The starting design was an antibody Fv that sat against a patch of strands and adjoining loops on a ferrous iron transporter FeoA-like domain-containing protein from Pontibacillus. All structures here were modelled, and every statement about binding is a prediction drawn from those models, not a measurement.

Target sequence: MLITLSEAYVGNHFQIKHIEATGQHEQRLYRLGIEVNTTLVLIRKINAGQMIAVQIGEKTVALQKEETDQIYGEVLG

Starting design: VH: QVQLVQSGAEVKKPGASVKVSCKVSGYSITKFDVHWVRQAPGKGLEWMGGFYPSEGKTIYAQKFQGRVTMTEDTSTDTAYMELSSLRSEDTAVYYCATEDQEKMILFPFDPWGRGTLVTVSS VL: QSALTQPPSASGSPGQSVTISCTGTSSEVRGLDFVSWYQQHPGKAPKLMIYEVSKRPSGVPDRFSGSKSGNTASLTVSGLQAEDEADYYCSSLGADPNTYVFGTGTKVTVL

Predicted starting complex, target first:
Amino acid sequence: MLITLSEAYVGNHFQIKHIEATGQHEQRLYRLGIEVNTTLVLIRKINAGQMIAVQIGEKTVALQKEETDQIYGEVLG
Amino acid sequence: QVQLVQSGAEVKKPGASVKVSCKVSGYSITKFDVHWVRQAPGKGLEWMGGFYPSEGKTIYAQKFQGRVTMTEDTSTDTAYMELSSLRSEDTAVYYCATEDQEKMILFPFDPWGRGTLVTVSS
Amino acid sequence: QSALTQPPSASGSPGQSVTISCTGTSSEVRGLDFVSWYQQHPGKAPKLMIYEVSKRPSGVPDRFSGSKSGNTASLTVSGLQAEDEADYYCSSLGADPNTYVFGTGTKVTVL
Repeated sequence: MLITLSEAYVGNHFQIKHIEATGQHEQRLYRLGIEVNTTLVLIRKINAGQMIAVQIGEKTVALQKEETDQIYGEVLG
Repeated sequence: QVQLVQSGAEVKKPGASVKVSCKVSGYSITKFDVHWVRQAPGKGLEWMGGFYPSEGKTIYAQKFQGRVTMTEDTSTDTAYMELSSLRSEDTAVYYCATEDQEKMILFPFDPWGRGTLVTVSS
Repeated sequence: QSALTQPPSASGSPGQSVTISCTGTSSEVRGLDFVSWYQQHPGKAPKLMIYEVSKRPSGVPDRFSGSKSGNTASLTVSGLQAEDEADYYCSSLGADPNTYVFGTGTKVTVL
């Protein structure tokens, strides 16, 4: 069952299955290495989820709610 | 400026429980994650757990699981840490510290309370 | 048995530099991108000196600097002053990022 990245919790390992973002958001996500099948770890939610920090491999990336609402995936066991 | 005011020193016997308080002054406690860190005499800092209101959860260090309870009273902006089945090894200064939910995600433990000495002796 | 290992002591003369290491493993910490450093004088609460590896909170002098390389984070205190004599602890997120780990601590002595 797919959820948005905004709906995940700190500590979740999240695998991206679908990205609805377009335009500038799509380009930003691509530059950050965020694409389908990327696995990330949710590290923190800031300002009531308006910004979400995730770890991809060895780097930490901050994403805006506009982006995390458009990233769909599954929480891995 | 956030200030953390802790309850006074306590002397307990083995097997008893202790409940230490930490009042957040100047701000609503719900704006912070509140952490508890202890330090035995002459020893290092040891993270015990945290209360995370934005995630609706409490996380305890595995070592203390089953003996510690962390709660908050939002009407008084006060956090509590209760440690049960006390042993002499639990003699320590117990600190509360805050992590501001609105700052960058990796800015933990600022400020700290002054600490509460808990002495466990027979 | 701490996941973050520091040397137990370090020393320097006034005006010199002291560097404190903090070494972790990937199985026990969430990497060292999240390292913070605390100074503790005897009888006092810890004070945050460095966060996110190398950033300084307001009021912390720039002679305190942090870095990392591989599995090791470092705190450097340059221009050593008598007031820098204290215990120093590193900290980072545990393997579960809901948790925290403190380093073993380093006593800095100013000679």

Antibody residues are marked HC (heavy chain) or LC (light chain) and numbered sequentially along each chain; unmarked residues belong to the target. At the start, target Arg44 formed a salt bridge with HC Glu99 and hydrogen bonds with LC Tyr100 and the backbone of LC Pro97. Its neighbour Ile43 lay against LC Arg30, LC Phe34 and LC Pro97. CDR-H2 and CDR-L3 met the loop at Val10, while CDR-H3 reached Asn47 and Met51.

Trial 1 combined HC Gln101Glu/LC Leu93Asp. The glutamine, in CDR-H3, shared a backbone-to-backbone hydrogen bond with Asn47, and the leucine, in CDR-L3, grazed Ile43 and Arg44. Predicted affinity fell. The variant could not be placed reliably on the target, and the effects of the two added negative charges could not be separated.

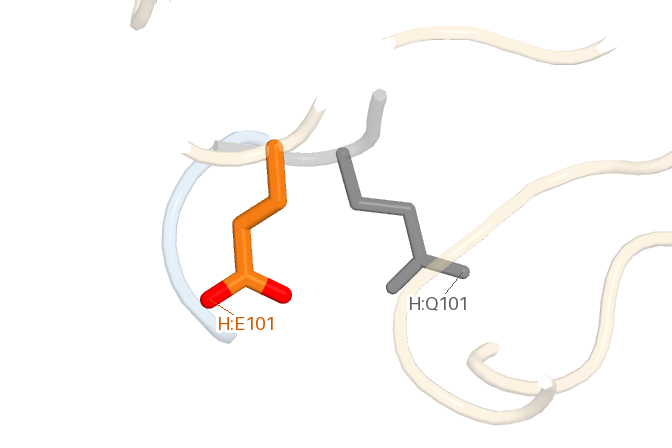
HC Gln101Glu laid onto the earlier pose, with the old side chain gray and the new one orange; target residues, blue in the close-ups, are here too distant to be drawn. The close-ups each come from a single predicted structure, whose polar contacts are dashed; the text counts only contacts that most of the models share.

Trial 2 made HC Ile105Tyr/LC Pro97Leu. The CDR-H3 isoleucine had no lasting target contact, whereas the CDR-L3 proline rested against Val10, Gly11 and Ile43 and bonded to Arg44 through its backbone. The pair lowered predicted affinity and left no dependable pose. Losing the proline's rigidity may have loosened the loop, although the larger tyrosine could also have contributed.

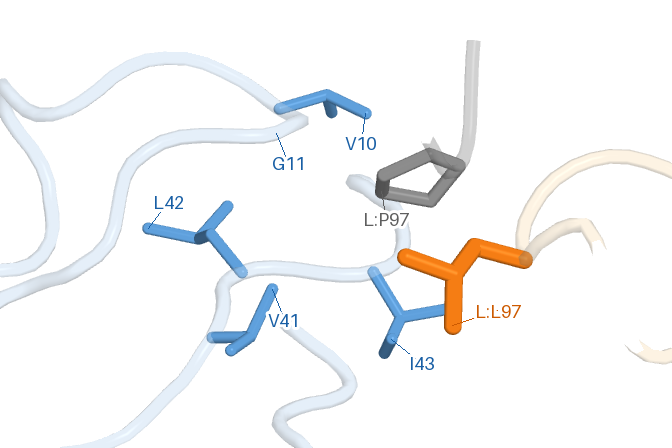
LC Pro97Leu with target Val10, Gly11, Val41, Leu42 and Ile43.

In trial 3, HC Lys103Ile replaced a CDR-H3 lysine that only brushed Ile46. Predicted affinity dropped, and the binding geometry became uncertain. Placing a hydrophobic side chain near a hydrophobic target residue was apparently not enough to create useful packing.

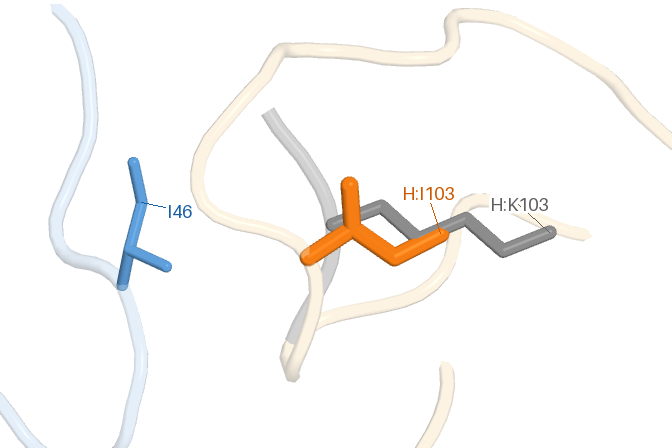
HC Lys103Ile laid onto the earlier pose, beside target Ile46.

Trial 4, LC Asp33Thr, changed a CDR-L1 aspartate in marginal contact with Glu58 and Thr60. The result was a fall in predicted affinity, with no settled pose. Removing an acid near a target glutamate might have been expected to ease repulsion, and the contacts did not explain the loss.

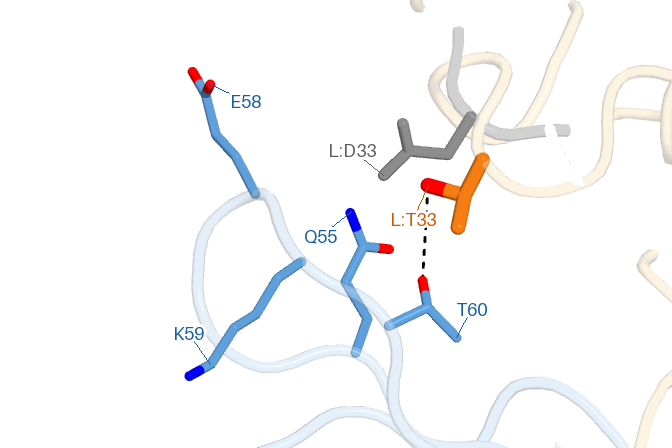
LC Asp33Thr with target Gln55, Glu58, Lys59 and Thr60.

Trial 5 introduced LC Asn98Ser in CDR-L3, where the asparagine lay against Val10 and hydrogen-bonded to its backbone. Predicted affinity went down. No trustworthy pose emerged, but the shorter serine may have given up the Val10 interaction without offering anything in exchange.

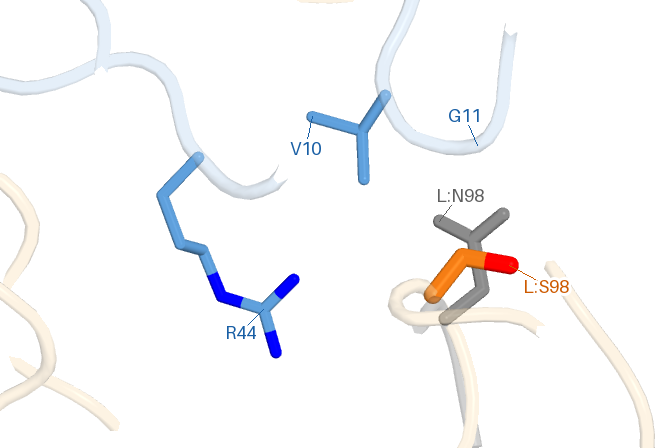
LC Asn98Ser with target Val10, Gly11 and Arg44.

The edit in trial 6 was HC Glu102Asn, at a CDR-H3 glutamate that skimmed Ile46. It reduced predicted affinity, and the antibody's placement was unresolved. So light a contact did not account for the result; the glutamate may have mattered through its charge or the shape of the loop.

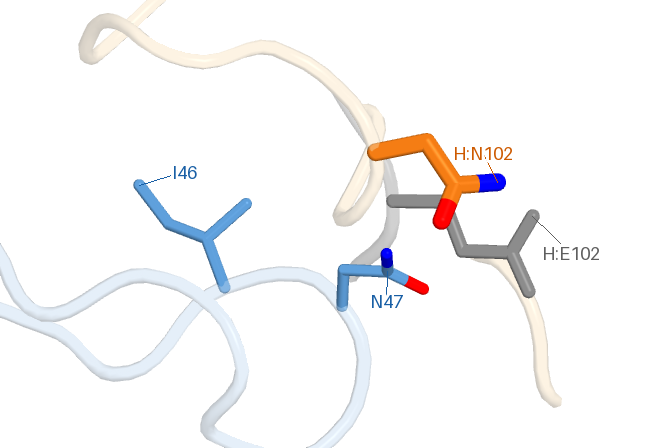
HC Glu102Asn with target Ile46 and Asn47.

Trial 7 paired HC Gln101Glu/LC Leu93Phe, returning to the glutamine bonded to Asn47 and the leucine at the fringe of Ile43 and Arg44. Predicted affinity declined, again without a reliable pose. The glutamate was common to this trial and trial 1, which cast suspicion on it, but it had not been tested alone.

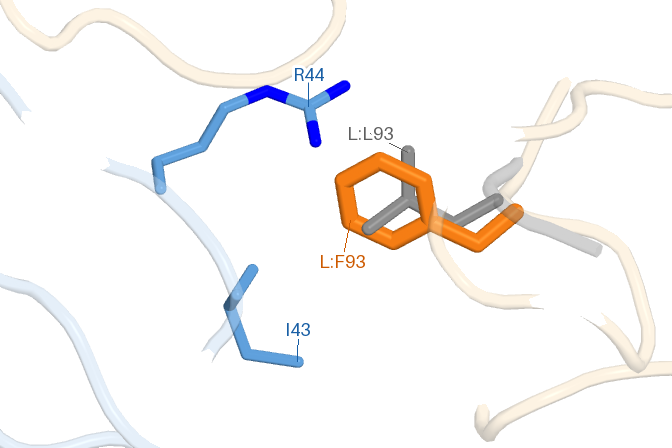
LC Leu93Phe laid onto the earlier pose, with target Ile43 and Arg44.

In trial 8, HC Lys103Gln put a neutral polar side chain in place of the lysine near Ile46. Predicted affinity fell, and the model gave no clear arrangement. Since neither isoleucine nor glutamine could stand in for it, the lysine's positive charge may have been useful despite its scant contact.

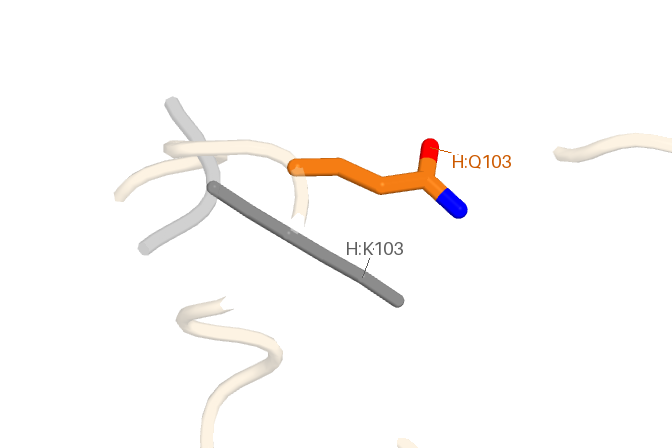
HC Lys103Gln laid onto the earlier pose, with no target residue near enough to be drawn.

Trial 9 applied HC Ser54Arg/LC Asn98Gly to the still unchanged starting design. The serine, in CDR-H2, made no consistent contact, and the asparagine was the one bonded to the Val10 backbone. Predicted affinity rose, and this variant became the best design so far. The pose shifted: HC Arg54 hydrogen-bonded to Asn47, and LC Gly98 formed a backbone-to-backbone hydrogen bond with Ile43. Arg44 gained a salt bridge with HC Asp33 and packing from HC Tyr52, while HC Glu55 settled against Lys45. In exchange, LC Phe34 and LC Pro97 came off Ile43, and the proline lost its bond to Arg44. Glycine, lacking the side chain that serine retains, plausibly let the loop approach the target strand while the long arginine reached the Asn47 loop. The trial did not apportion credit between them.

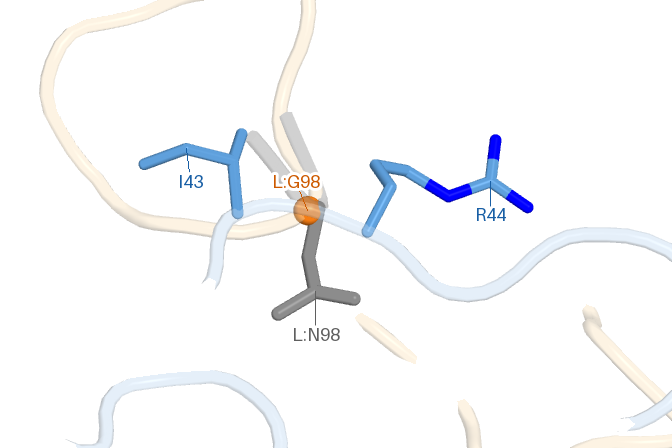
LC Asn98Gly with target Ile43 and Arg44, the previous binder laid onto the new pose.

Trial 10 tested HC Tyr52Ile on this new background, at the CDR-H2 tyrosine now lying against Arg44. Predicted affinity fell sharply, and no credible pose remained. An aromatic ring offers a flat face to an arginine side chain, which a branched isoleucine probably could not reproduce.

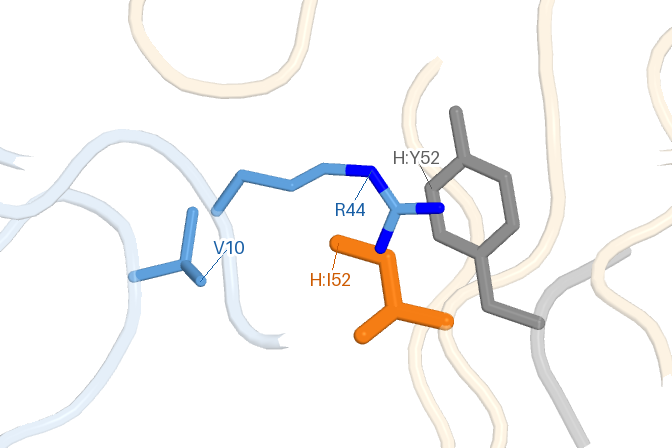
HC Tyr52Ile with target Val10 and Arg44.

Trial 11 made LC Leu93Phe alone; in the shifted pose, the leucine packed against Ile43. The edit raised predicted affinity and was carried forward. Phenylalanine kept the Ile43 contact and extended to Arg44 and Thr60, suggesting that the larger ring filled space across the strands. HC Arg54 also came to rest on Ala48, and HC Glu55 traded its hydrogen bond to the Ala48 backbone for one to the Lys45 backbone and a salt bridge with Arg44. The contrast with trial 7 could reflect the changed pose, the absence of HC Gln101Glu, or both.

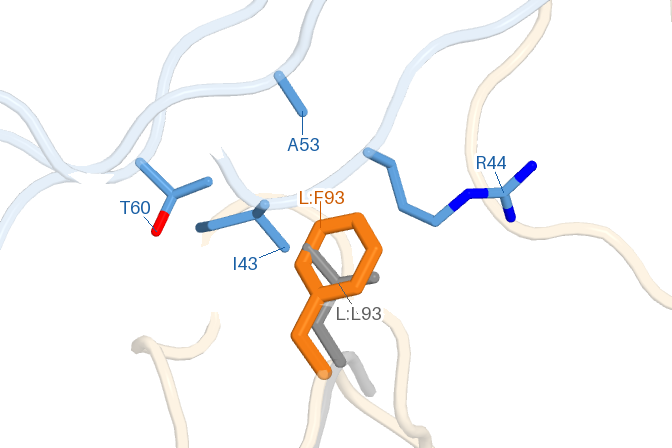
LC Leu93Phe with target Ile43, Arg44, Ala53 and Thr60.

Trial 12 combined HC Met104Asn/LC Gly98Asn. The CDR-H3 methionine lay against Gln50 and Met51, and the glycine held the backbone bond to Ile43. A large fall in predicted affinity followed, with no well-defined pose. A shorter, polar residue may have forfeited the methionine's packing, and the restored LC side chain may have obstructed the approach to the strand; neither effect was isolated.

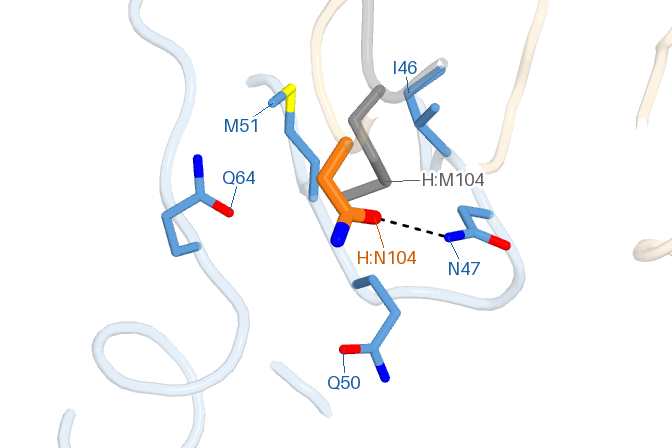
HC Met104Asn with target Ile46, Asn47, Gln50, Met51 and Gln64.

In trial 13, LC Gly98Phe changed only the glycine bonded to Ile43. Predicted affinity dropped steeply, and the complex could not be modelled with confidence. The likeliest reading was that the close backbone pairing left no room for a ring, or required a conformation that glycine adopts more readily.

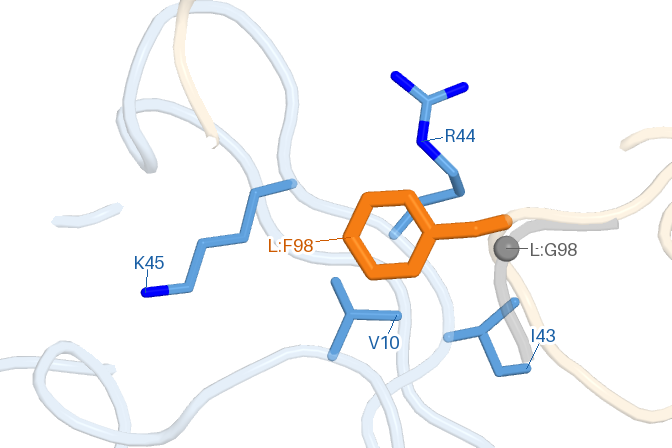
LC Gly98Phe laid onto the earlier pose, with target Val10, Ile43, Arg44 and Lys45.

Trial 14, HC Arg54Ser/LC Gly98Asn, reversed the edits of trial 9 while keeping LC Phe93. The arginine had been bonded to Asn47 and resting on Ala48, and the glycine paired with Ile43. Predicted affinity fell far below that of the best design so far, and the pose was indeterminate. The phenylalanine thus could not compensate for losing the pair, and its benefit may have depended on the shifted pose.

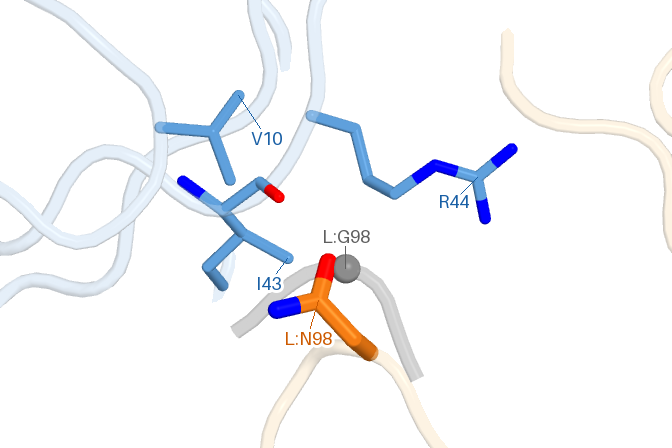
LC Gly98Asn with target Val10, Ile43 and Arg44.

Trial 15 introduced LC Phe34His in CDR-L1, where the phenylalanine covered Thr60, Val61 and Ala62. Predicted affinity decreased. Histidine stayed against Thr60 and hydrogen-bonded to its backbone, but no longer covered Val61 or Ala62. Elsewhere, HC Gln101 lost its packing against Ile46, and HC Glu55 gave up its bonds to Arg44 and Lys45 for the Ala48 backbone. The new hydrogen bond seemingly did not repay the loss of broad nonpolar contact along the strand.

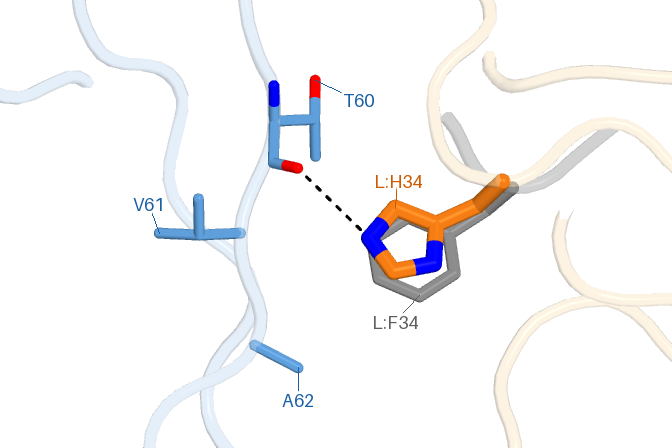
LC Phe34His with target Thr60, Val61 and Ala62.

Trial 16 examined LC Pro97Leu by itself, with the proline now resting on Gly11. This lowered predicted affinity substantially. The leucine lay against Ile43 instead, HC Gln101 came away from Ile46, and HC Glu55 exchanged its bonds to Arg44 and Lys45 for the backbones of Asn47 and Ala48. Proline may have held CDR-L3 in a shape that suited the adjacent glycine, a role that a new hydrophobic contact would not replace.

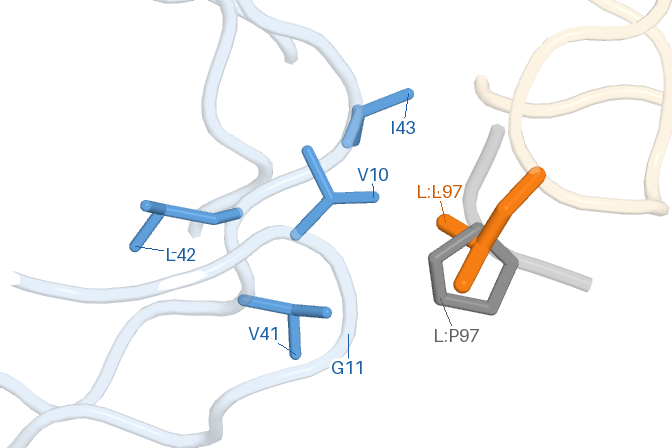
LC Pro97Leu beside target Val10, Gly11 and the Val41 to Ile43 segment.

Trial 17 made HC Pro53Ile, at a CDR-H2 proline with no persistent target contact. Predicted affinity went up, and the edit joined the best design so far. The isoleucine made no persistent contact either. HC Glu55 bonded to the Ala48 backbone in place of Arg44 and the Lys45 backbone, and HC Met104 left Met51. These changes did not explain the gain, which may have come indirectly from relaxing the loop between HC Tyr52 and HC Arg54. They did suggest that the similar movement of HC Glu55 in trials 15 and 16 was not by itself the cause of those losses.

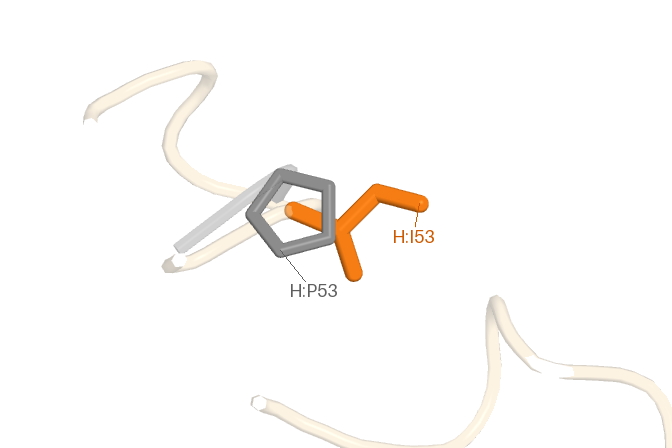
HC Pro53Ile, with no target residue near enough to be drawn.

In trial 18, LC Tyr100Trp replaced the CDR-L3 tyrosine that hydrogen-bonded to Arg44. Predicted affinity fell by a wide margin, and the edit was not kept. Tryptophan made only glancing contact with Arg44. It lacks the hydroxyl that can accept a hydrogen bond from arginine, and its bulkier ring may also have fitted poorly.

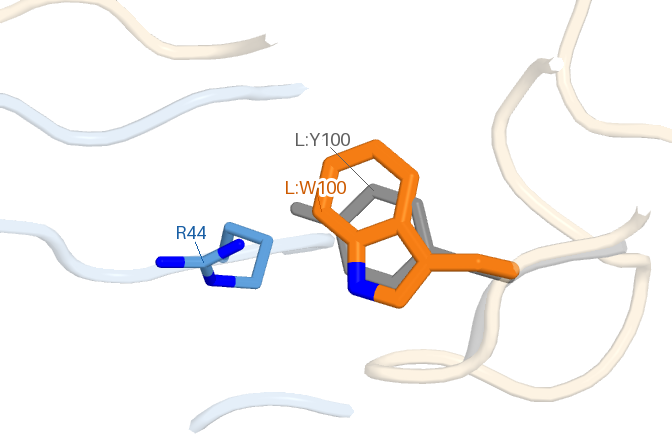
LC Tyr100Trp with target Arg44.

The best design overall was that of trial 17, carrying HC Pro53Ile/HC Ser54Arg/LC Leu93Phe/LC Asn98Gly. Its predicted affinity was far above that of the starting design, and its interface was modelled with confidence.

Final design: VH: QVQLVQSGAEVKKPGASVKVSCKVSGYSITKFDVHWVRQAPGKGLEWMGGFYIREGKTIYAQKFQGRVTMTEDTSTDTAYMELSSLRSEDTAVYYCATEDQEKMILFPFDPWGRGTLVTVSS VL: QSALTQPPSASGSPGQSVTISCTGTSSEVRGLDFVSWYQQHPGKAPKLMIYEVSKRPSGVPDRFSGSKSGNTASLTVSGLQAEDEADYYCSSFGADPGTYVFGTGTKVTVL

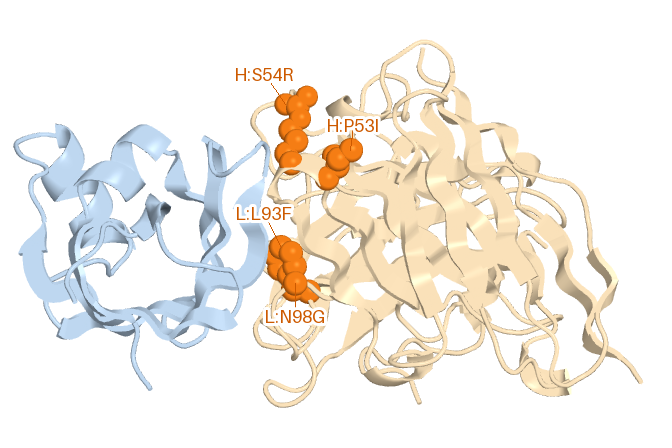
The whole final complex, with the target pale blue, the binder pale orange and the side chains that differ from the start shown as orange spheres.

Taken together, the predictions favored a binder that surrounded target Arg44 with acidic and aromatic side chains: salt bridges from HC Asp33 and HC Glu99, packing from HC Tyr52 and a hydrogen bond from LC Tyr100. Beside it, they favored glycine at LC 98 for backbone pairing with Ile43, proline at LC 97 against Gly11, and phenylalanines at LC 93 and LC 34 to cover Ile43, Thr60 and Val61. LC Arg30 and LC Asp33 added hydrogen bonds around Gln55 and Thr60. At the Asn47 loop, the preferred design had a long hydrogen-bond donor, HC Arg54, whose value was tested only together with the glycine, and isoleucine in place of proline at HC 53. HC Glu55 and HC Gln101 bonded to that loop's backbone, while HC Met104 lay against Gln50 and HC Leu106 against Ile46 and Met51.

The predictions most strongly disfavored a bulky side chain at LC 98, leucine at LC 97, isoleucine at HC 52 and tryptophan at LC 100. They also went against a polar ring at LC 34 and, in the starting pose, against the tested neutral replacements for HC Glu102, HC Lys103 and LC Asp33, even though those residues hardly met the target.